User: A loop phenylalanine on HndB, an NADP-reducing hydrogenase subunit from a Prolixibacteraceae bacterium, sits surrounded by side chains of this antibody Fv.

Target: MQVKVAMATCGIASGAKNVMDFFVRELPKRGIGAVVTQTGCMGYCFAEPTVEITIPGKDPIVFGYVDPAKADEIIERYIKQGELVDGIIPQNYNTITNTD

Starting Fv: VH: EVQLQESGPGLVKPSETLSLTCTVSGDSISNHNWNWIRQPPGRALEWMGYISPGGNTAYSLSLRSRITISRDTSKNQYSLRLSSVTAADTAMYYCALFELSRLAMAYWGQGTTVTVSS VL: DIVLTQSPSSLSASVGDRVTITCRASESSSLFGHYLLHWFQQKPGKAPKLLIYLADELESGVPSRFSGSGSGTDFTLTISSLQPEDFATYYCQQLHRSTATFGQGTKLEIK

Predicted starting complex, target first:
């Protein structure tokens, strides 16, 4: 499983760093094997902090406006239970586009 | 439905500070990325800057030395200040919501005209 | 700085015509195979209206005669059969890092 945290390059990155640190700390504690990486902000700054979650065998899902409280919700509801939570960046558009 | 409404003085004197407010209804100001865009008469749209849900700002390079965007969550408003204005700052000013599921500015206010004149 | 160049800057066309408007960006900007390039329609005295987002996605309520295409730095807005209500100015917009940039606009007039 991959967790990619986008870091803002245009100001204070403390929000994105706190989110990355949350995933790095909490995923092992909850028994979840994942590779946590950071990426640059290439057009994502408008929706920062953004987090891409790739569960093996599934399409990636990107969440925007992620803070530690939202990251906890993503772990407990999406990662553990498969429930979609609010704040998804354009998964529905990828599905529509791919069927064209 | 989210609605945005610009307000502020329609006339500003040269060298003074232009100050506008966008009042938001139908959602919390803390949930979205909020933008200011302007359009001089007969000219193209110009993006000015945004304020994020976390309170971070970004500004266009041409305006960065003169612009401040801020918000007041208790009033569900965000604001634009542009210092040291000249006639070149005469324009229609829009507020707009960057909508996360489109990664685009999907909701706009009606706009307010600001004239910079003695 | 990002620059978006639209072509043509203006054109005249008749109802029923197929119209194409191009937008060239000085740099590419993409997310998950989608380009961060949007199209807006603006009528006089009105705020811009989102038509096409992520290069080729049609906004809800926009007629299917509008379509977007392109990749990398070159993008096209197409109106397959021009209607009277389509006479307006059209803008492309790109998001790149922490900035947004509009093209100079294309004014579409009735012939």
């Amino acid at each position: 499983m991959q967790v990619k945290v986008a870091m803002a390059t245009c100001g204070i990155a403390s929000g994105a760093k706190n989110v990355m640190d949350f995933f790095v700390r909490e995923l092992p504690k909850r028994g979840i094997g994942a590779v946590v990486t950071q990426t640059g902000c290439m057009g994502y700054c408008f929706a920062e902090p953004t987090v891409e979650i790739t569960i093996p065998g599934k399409d990636p899902i990107v969440f925007g406006y992620v803070d530690p409280a939202k990251a906890d919700e993503i772990i407990e509801r999406y990662i553990k239970q498969g429930e979609l939570v609010d704040g998804i960046i354009p998964q529905n558009y990828n599905t529509i586009t791919n069927t064209d | 439905e989210v609605q945005l409404q610009e307000s502020g003085p329609g006339l500003v004197k040269p060298s003074e500070t232009l100050s506008l407010t966008c009042t938001v209804s139908g959602d919390s100001i803390s949930n979205h990325n909020w933008n200011w865009i302007r359009q001089p008469p007969g000219r193209a749209l110009e993006w000015m800057g945004y304020i994020s849900p976390g309170g971070n700002t970004a500004y266009s390079l041409s305006l960065r030395s003169r612009i401040t965007i801020s918000r007041d969550t208790s009033k569900n408003q965000y604001s634009l200040r542009l210092s040291s204005v000249t006639a070149a700052d005469t324009a229609m000013y829009y507020c707009a919501l960057f909508e996360l599921s489109r990664l685009a500015m999907a909701y706009w206010g009606q706009g307010t005209t600001v004239t910079v004149s003695s | 700085d990002i620059v978006l160049t639209q072509s043509p800057s203006s054109l005249s066309a008749s109802v029923g015509d197929r119209v194409t408007i191009t937008c060239r960006a000085s740099e590419s900007s993409s997310l998950f195979g989608h380009y961060l390039l949007h199209w807006f329609q603006q009528k006089p005295g009105k705020a811009p209206k989102l038509l096409i987002y992520l290069a080729d996605e049609l906004e809800s309520g926009v007629p299917s005669r509008f379509s977007g295409s392109g990749s990398g730095t070159d993008f096209t807005l197409t109106i397959s059969s021009l209607q009277p209500e389509d006479f307006a100015t059209y803008y492309c917009q790109q998001l790149h890092r922490s900035t947004a940039t509009f093209g100079q606009g294309t004014k579409l007039e009735i012939k």

How do they fit together?

Advisor: That residue is target Phe46. Numbering sequentially along the heavy chain (HC) and light chain (LC), it meets HC Trp47, Tyr50, Phe98 and Met105, plus LC Leu95. HC Asn33 hydrogen-bonds to its backbone and to target Tyr65. All structures and binding outcomes here come from computation, not measurement.

User: HC Pro53, in CDR-H2, rests against target Tyr65. What does P53L do?

Advisor: The design is expected to be a weaker binder, so the start remains the incumbent. No reliable pose emerges, but proline's compact ring may fit beside Tyr65 better than leucine does.

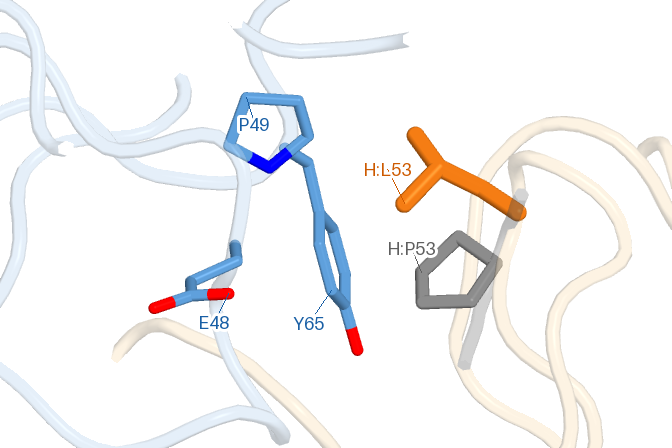
HC P53L near target Glu48, Pro49 and Tyr65, with the old side chain gray, the new orange and the target blue. Each close-up shows one of several predicted models, with close polar atoms joined by dashes; only those that persist from model to model count as bonds in the text.

User: And HC N31D, where the CDR-H1 asparagine only grazes target Tyr65?

Advisor: Predicted binding is about the same, and the edit is dropped. Aspartate stays equally peripheral, which may explain why its charge matters little. HC Met105 loses contact with target Phe46.

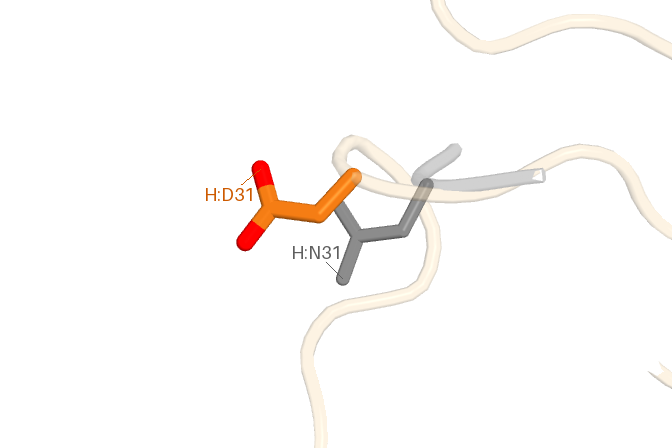
HC N31D, with no target residue close enough to draw.

User: HC Tyr50 touches target Phe46 and hydrogen-bonds to the Cys45 backbone. What about Y50F?

Advisor: No real change in binding is expected, so the incumbent stays. Phenylalanine loses the hydrogen bond but contacts both residues, while LC Arg97 gains a bond to target Thr9. The hydroxyl seems dispensable, or its loss is offset.

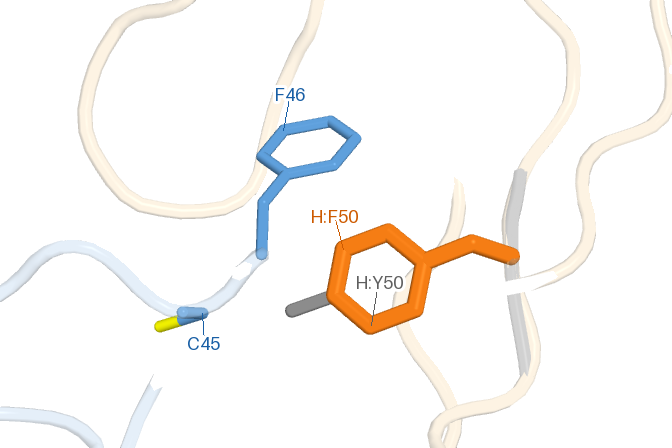
HC Y50F beside target Cys45 and Phe46, with the old binder laid onto the new pose.

User: HC Y50W/L100S also changes the CDR-H3 leucine that contacts target Ala47, Gly64, Tyr65, Gly87 and Ile89. How does it fare?

Advisor: It is expected to be a much weaker binder and is discarded. Its pose is uncertain. Tryptophan might crowd Phe46, and serine might leave a nonpolar patch uncovered, but their effects cannot be separated here.

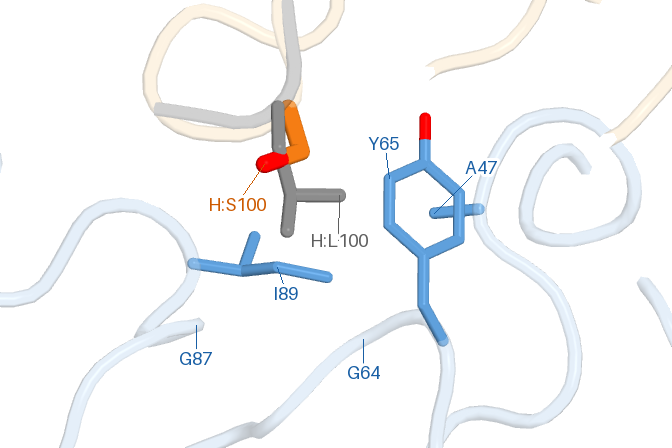
HC L100S, laid onto the earlier pose, among target Ala47, Gly64, Tyr65, Gly87 and Ile89.

User: What if that leucine alone changes, with HC L100G?

Advisor: A much weaker binder is again expected, so leucine stays. There is no trustworthy pose, but removing the side chain probably leaves a gap between target Tyr65 and Ile89.

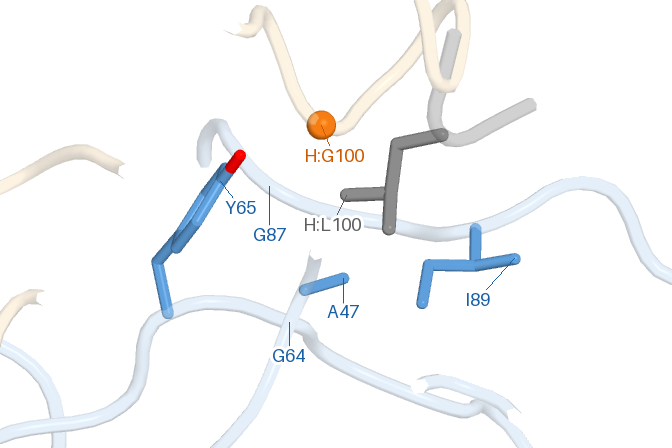
HC L100G among target Ala47, Gly64, Tyr65, Gly87 and Ile89.

User: LC Leu95, in CDR-L3, borders target Phe46. What happens with L95H?

Advisor: The design is predicted to match the incumbent and is not kept. Histidine still meets Phe46, so its ring may substitute for leucine, although HC Asn33 loses both hydrogen bonds and HC Trp47 loses its Phe46 contact.

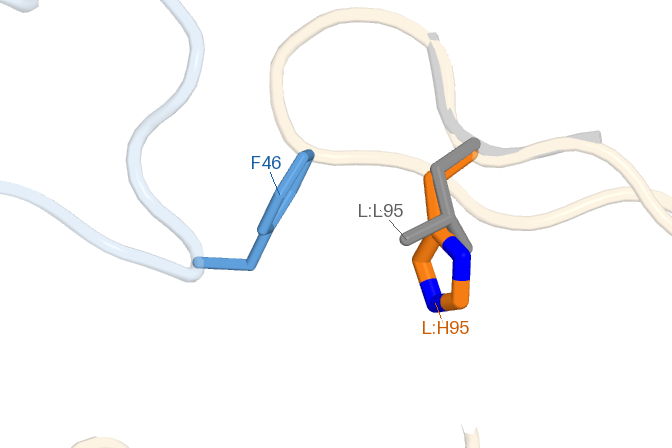
LC L95H beside target Phe46, with the old binder laid onto the new pose.

User: Consider HC E99T/LC F32K. HC Glu99 has no consistent partner, while LC Phe32, in CDR-L1, lies against target Glu52 and Val62.

Advisor: This design is expected to be a stronger binder and becomes the incumbent. LC Lys32 forms a salt bridge with Glu52, while HC Thr99 makes no steady contact. A positive charge plausibly suits that carboxylate better than an aromatic ring, but neither edit is tested alone.

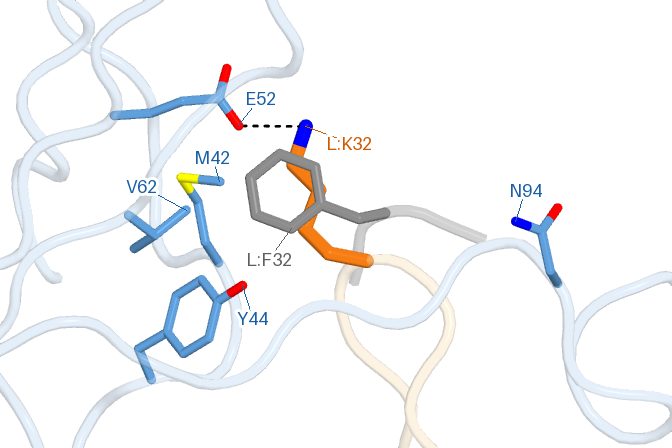
LC F32K near target Met42, Tyr44, Glu52, Val62 and Asn94.

User: Neighboring LC Leu31 covers target Met42, Gly43 and Tyr44. What does L31T give?

Advisor: The prediction is a stronger binder, and the edit is carried forward. Threonine keeps touching Gly43 and Tyr44 and hydrogen-bonds to Tyr44 and the Met42 backbone. Its hydroxyl probably satisfies polar groups that leucine can only cover.

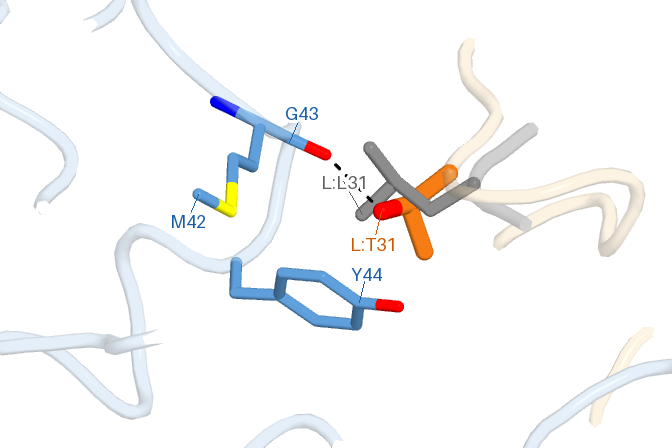
LC L31T beside target Met42, Gly43 and Tyr44.

User: LC T31I/S98P replaces that threonine along with a CDR-L3 serine that brushes target Cys10, Cys45 and Phe46. What follows?

Advisor: A much weaker binder is expected, and both edits are dropped. Isoleucine contacts target Met42, Gly43 and Tyr44 without hydrogen bonds, and proline only skims Cys45 and Phe46. New contacts elsewhere, including LC Arg97 against target Cys41, do not compensate. The missing hydroxyl, proline's backbone restriction or both may be responsible.

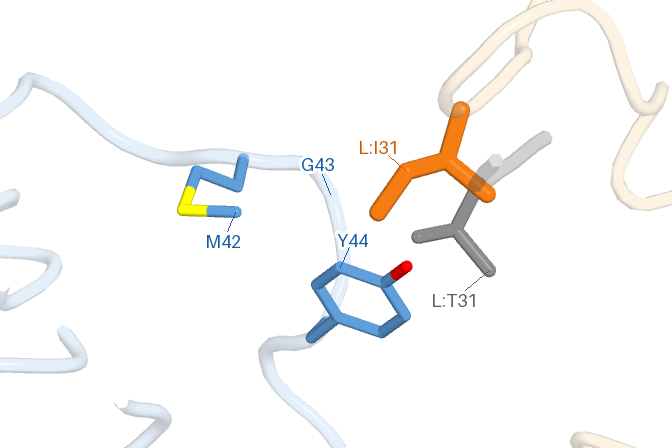
LC T31I beside target Met42, Gly43 and Tyr44.

User: LC Glu57, in CDR-L2, has no regular target contact. How about E57I?

Advisor: Expected binding is essentially unchanged, so glutamate stays. Isoleucine reaches target Tyr93, as does a backbone hydrogen bond from HC Ser101, but LC Thr31 loses its bond to target Tyr44. These changes may cancel.

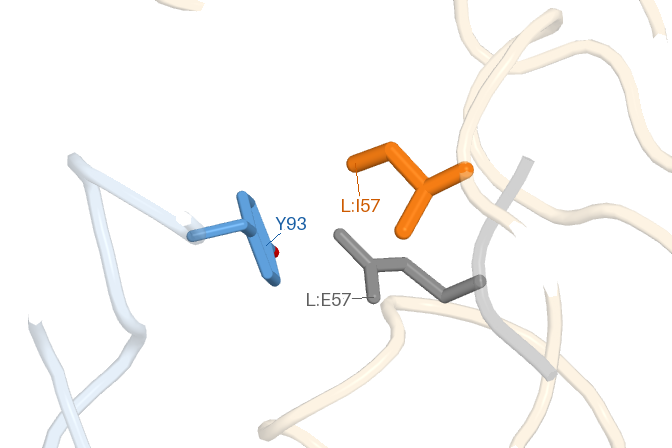
LC E57I beside target Tyr93.

User: What does HC L100Y do where leucine sits against target Tyr65, Ile89 and their neighbors?

Advisor: It is expected to make a much weaker binder and is set aside. No dependable pose is available, though tyrosine may be too bulky or polar for the space.

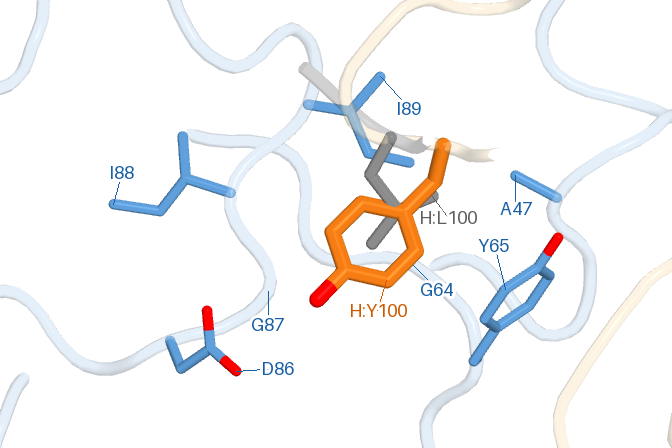
HC L100Y among target Ala47, Gly64, Tyr65, Asp86, Gly87, Ile88 and Ile89.

User: In the incumbent, HC Asn56 in CDR-H2 hydrogen-bonds to the backbone of target Ala13. And with N56R?

Advisor: Binding is predicted to stay level, and the incumbent stands. Arginine finds no lasting partner, suggesting that the bond contributes little.

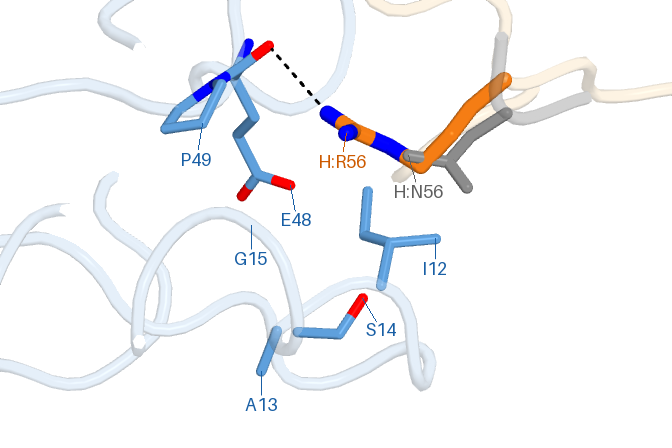
HC N56R near target Ile12, Ala13, Ser14, Gly15, Glu48 and Pro49.

User: LC Gly33, in CDR-L1, makes no steady contact. What comes of G33N?

Advisor: A stronger binder is expected, making this the incumbent. Asparagine hydrogen-bonds to target Gln91, the HC Ser101 backbone bonds to target Tyr93, and LC Leu36 meets target Gly43. Meanwhile, LC Thr31 loses both hydrogen bonds and LC Lys32 its salt bridge. The new contacts may outweigh those losses, so the earlier bonds seem not to be essential.

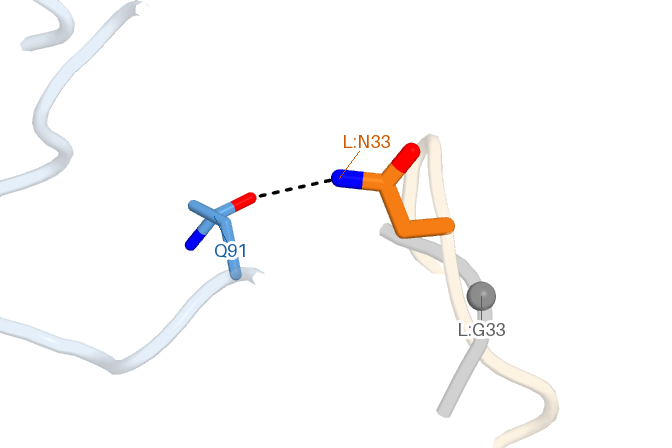
LC G33N beside target Gln91.

User: HC Thr99 now rests against target Asp100. What about T99R?

Advisor: That design is expected to be a much weaker binder, so threonine remains. Despite its opposite charge, arginine does not engage Asp100. HC Ser101 and LC Tyr53 lose their contacts with target Tyr93, although LC Tyr35 gains one with target Ile96. The long side chain may disturb how CDR-H3 sits.

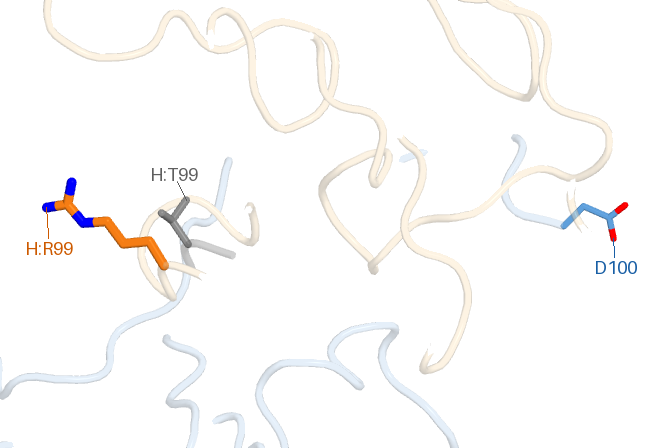
HC T99R near target Asp100.

User: HC Leu100 currently touches target Ala47, Tyr65, Gly87 and Ile89. How does L100K compare?

Advisor: It yields a much weaker predicted binder and is rejected. Lysine keeps those contacts except Ala47, but HC Ser101 loses its bond to target Tyr93, and LC Asn33 and His34 let go of target Gln91. Placing a charge in this largely nonpolar patch is probably costly.

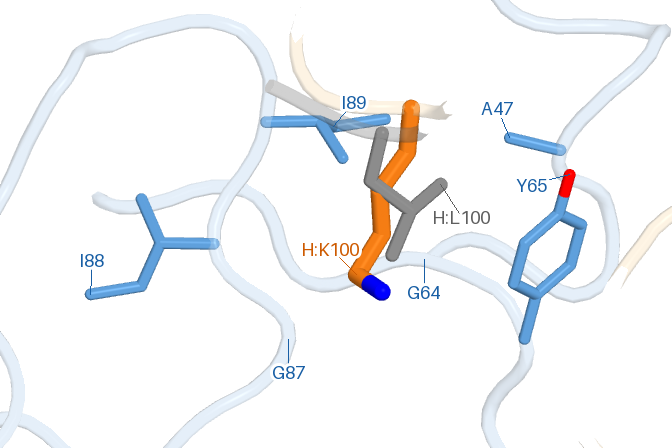
HC L100K among target Ala47, Gly64, Tyr65, Gly87, Ile88 and Ile89.

User: And HC N56G/LC S30R? The asparagine bonds to target Ala13, while the CDR-L1 serine lightly touches target Met42 and Gly43.

Advisor: The design is expected to be neither stronger nor weaker, and is not adopted. Glycine gives up the bond and arginine remains at the fringe, consistent with both positions mattering little.

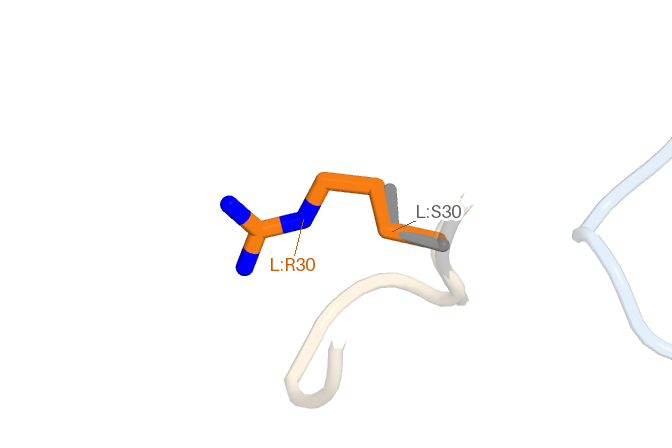
LC S30R, with no target residue near enough to show.

User: Which design comes out best overall?

Advisor: The incumbent, carrying HC E99T and LC L31T/F32K/G33N, is expected to be a much stronger binder than the start, and its interface is modelled with confidence.

Final Fv: VH: EVQLQESGPGLVKPSETLSLTCTVSGDSISNHNWNWIRQPPGRALEWMGYISPGGNTAYSLSLRSRITISRDTSKNQYSLRLSSVTAADTAMYYCALFTLSRLAMAYWGQGTTVTVSS VL: DIVLTQSPSSLSASVGDRVTITCRASESSSTKNHYLLHWFQQKPGKAPKLLIYLADELESGVPSRFSGSGSGTDFTLTISSLQPEDFATYYCQQLHRSTATFGQGTKLEIK

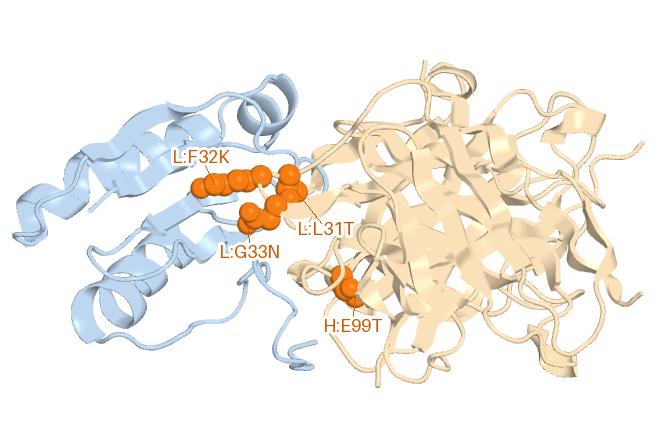
The final complex, with the target pale blue, the binder pale orange and side chains that differ from the start as orange spheres.

User: What does this target want from a binder?

Advisor: The predictions favor a nonpolar core with modest polar side chains at its edge. HC Trp47, Tyr50, Phe98 and Met105 and LC Leu95 enclose target Phe46, with phenylalanine tolerated at HC 50 and histidine at LC 95. Beside target Tyr65, they favor keeping HC Pro53 and especially HC Leu100, where glycine, tyrosine and lysine all sharply weaken predicted binding.

At the edge, they favor LC Thr31 against target Gly43 and Tyr44, LC Asn33 reaching target Gln91, and LC Lys32 together with HC Thr99. The edits at HC 31 and 56 and LC 30 and 57 offer no predicted gain. Avoid arginine at HC 99, the LC T31I/S98P pair, and shrinking, enlarging or charging HC Leu100.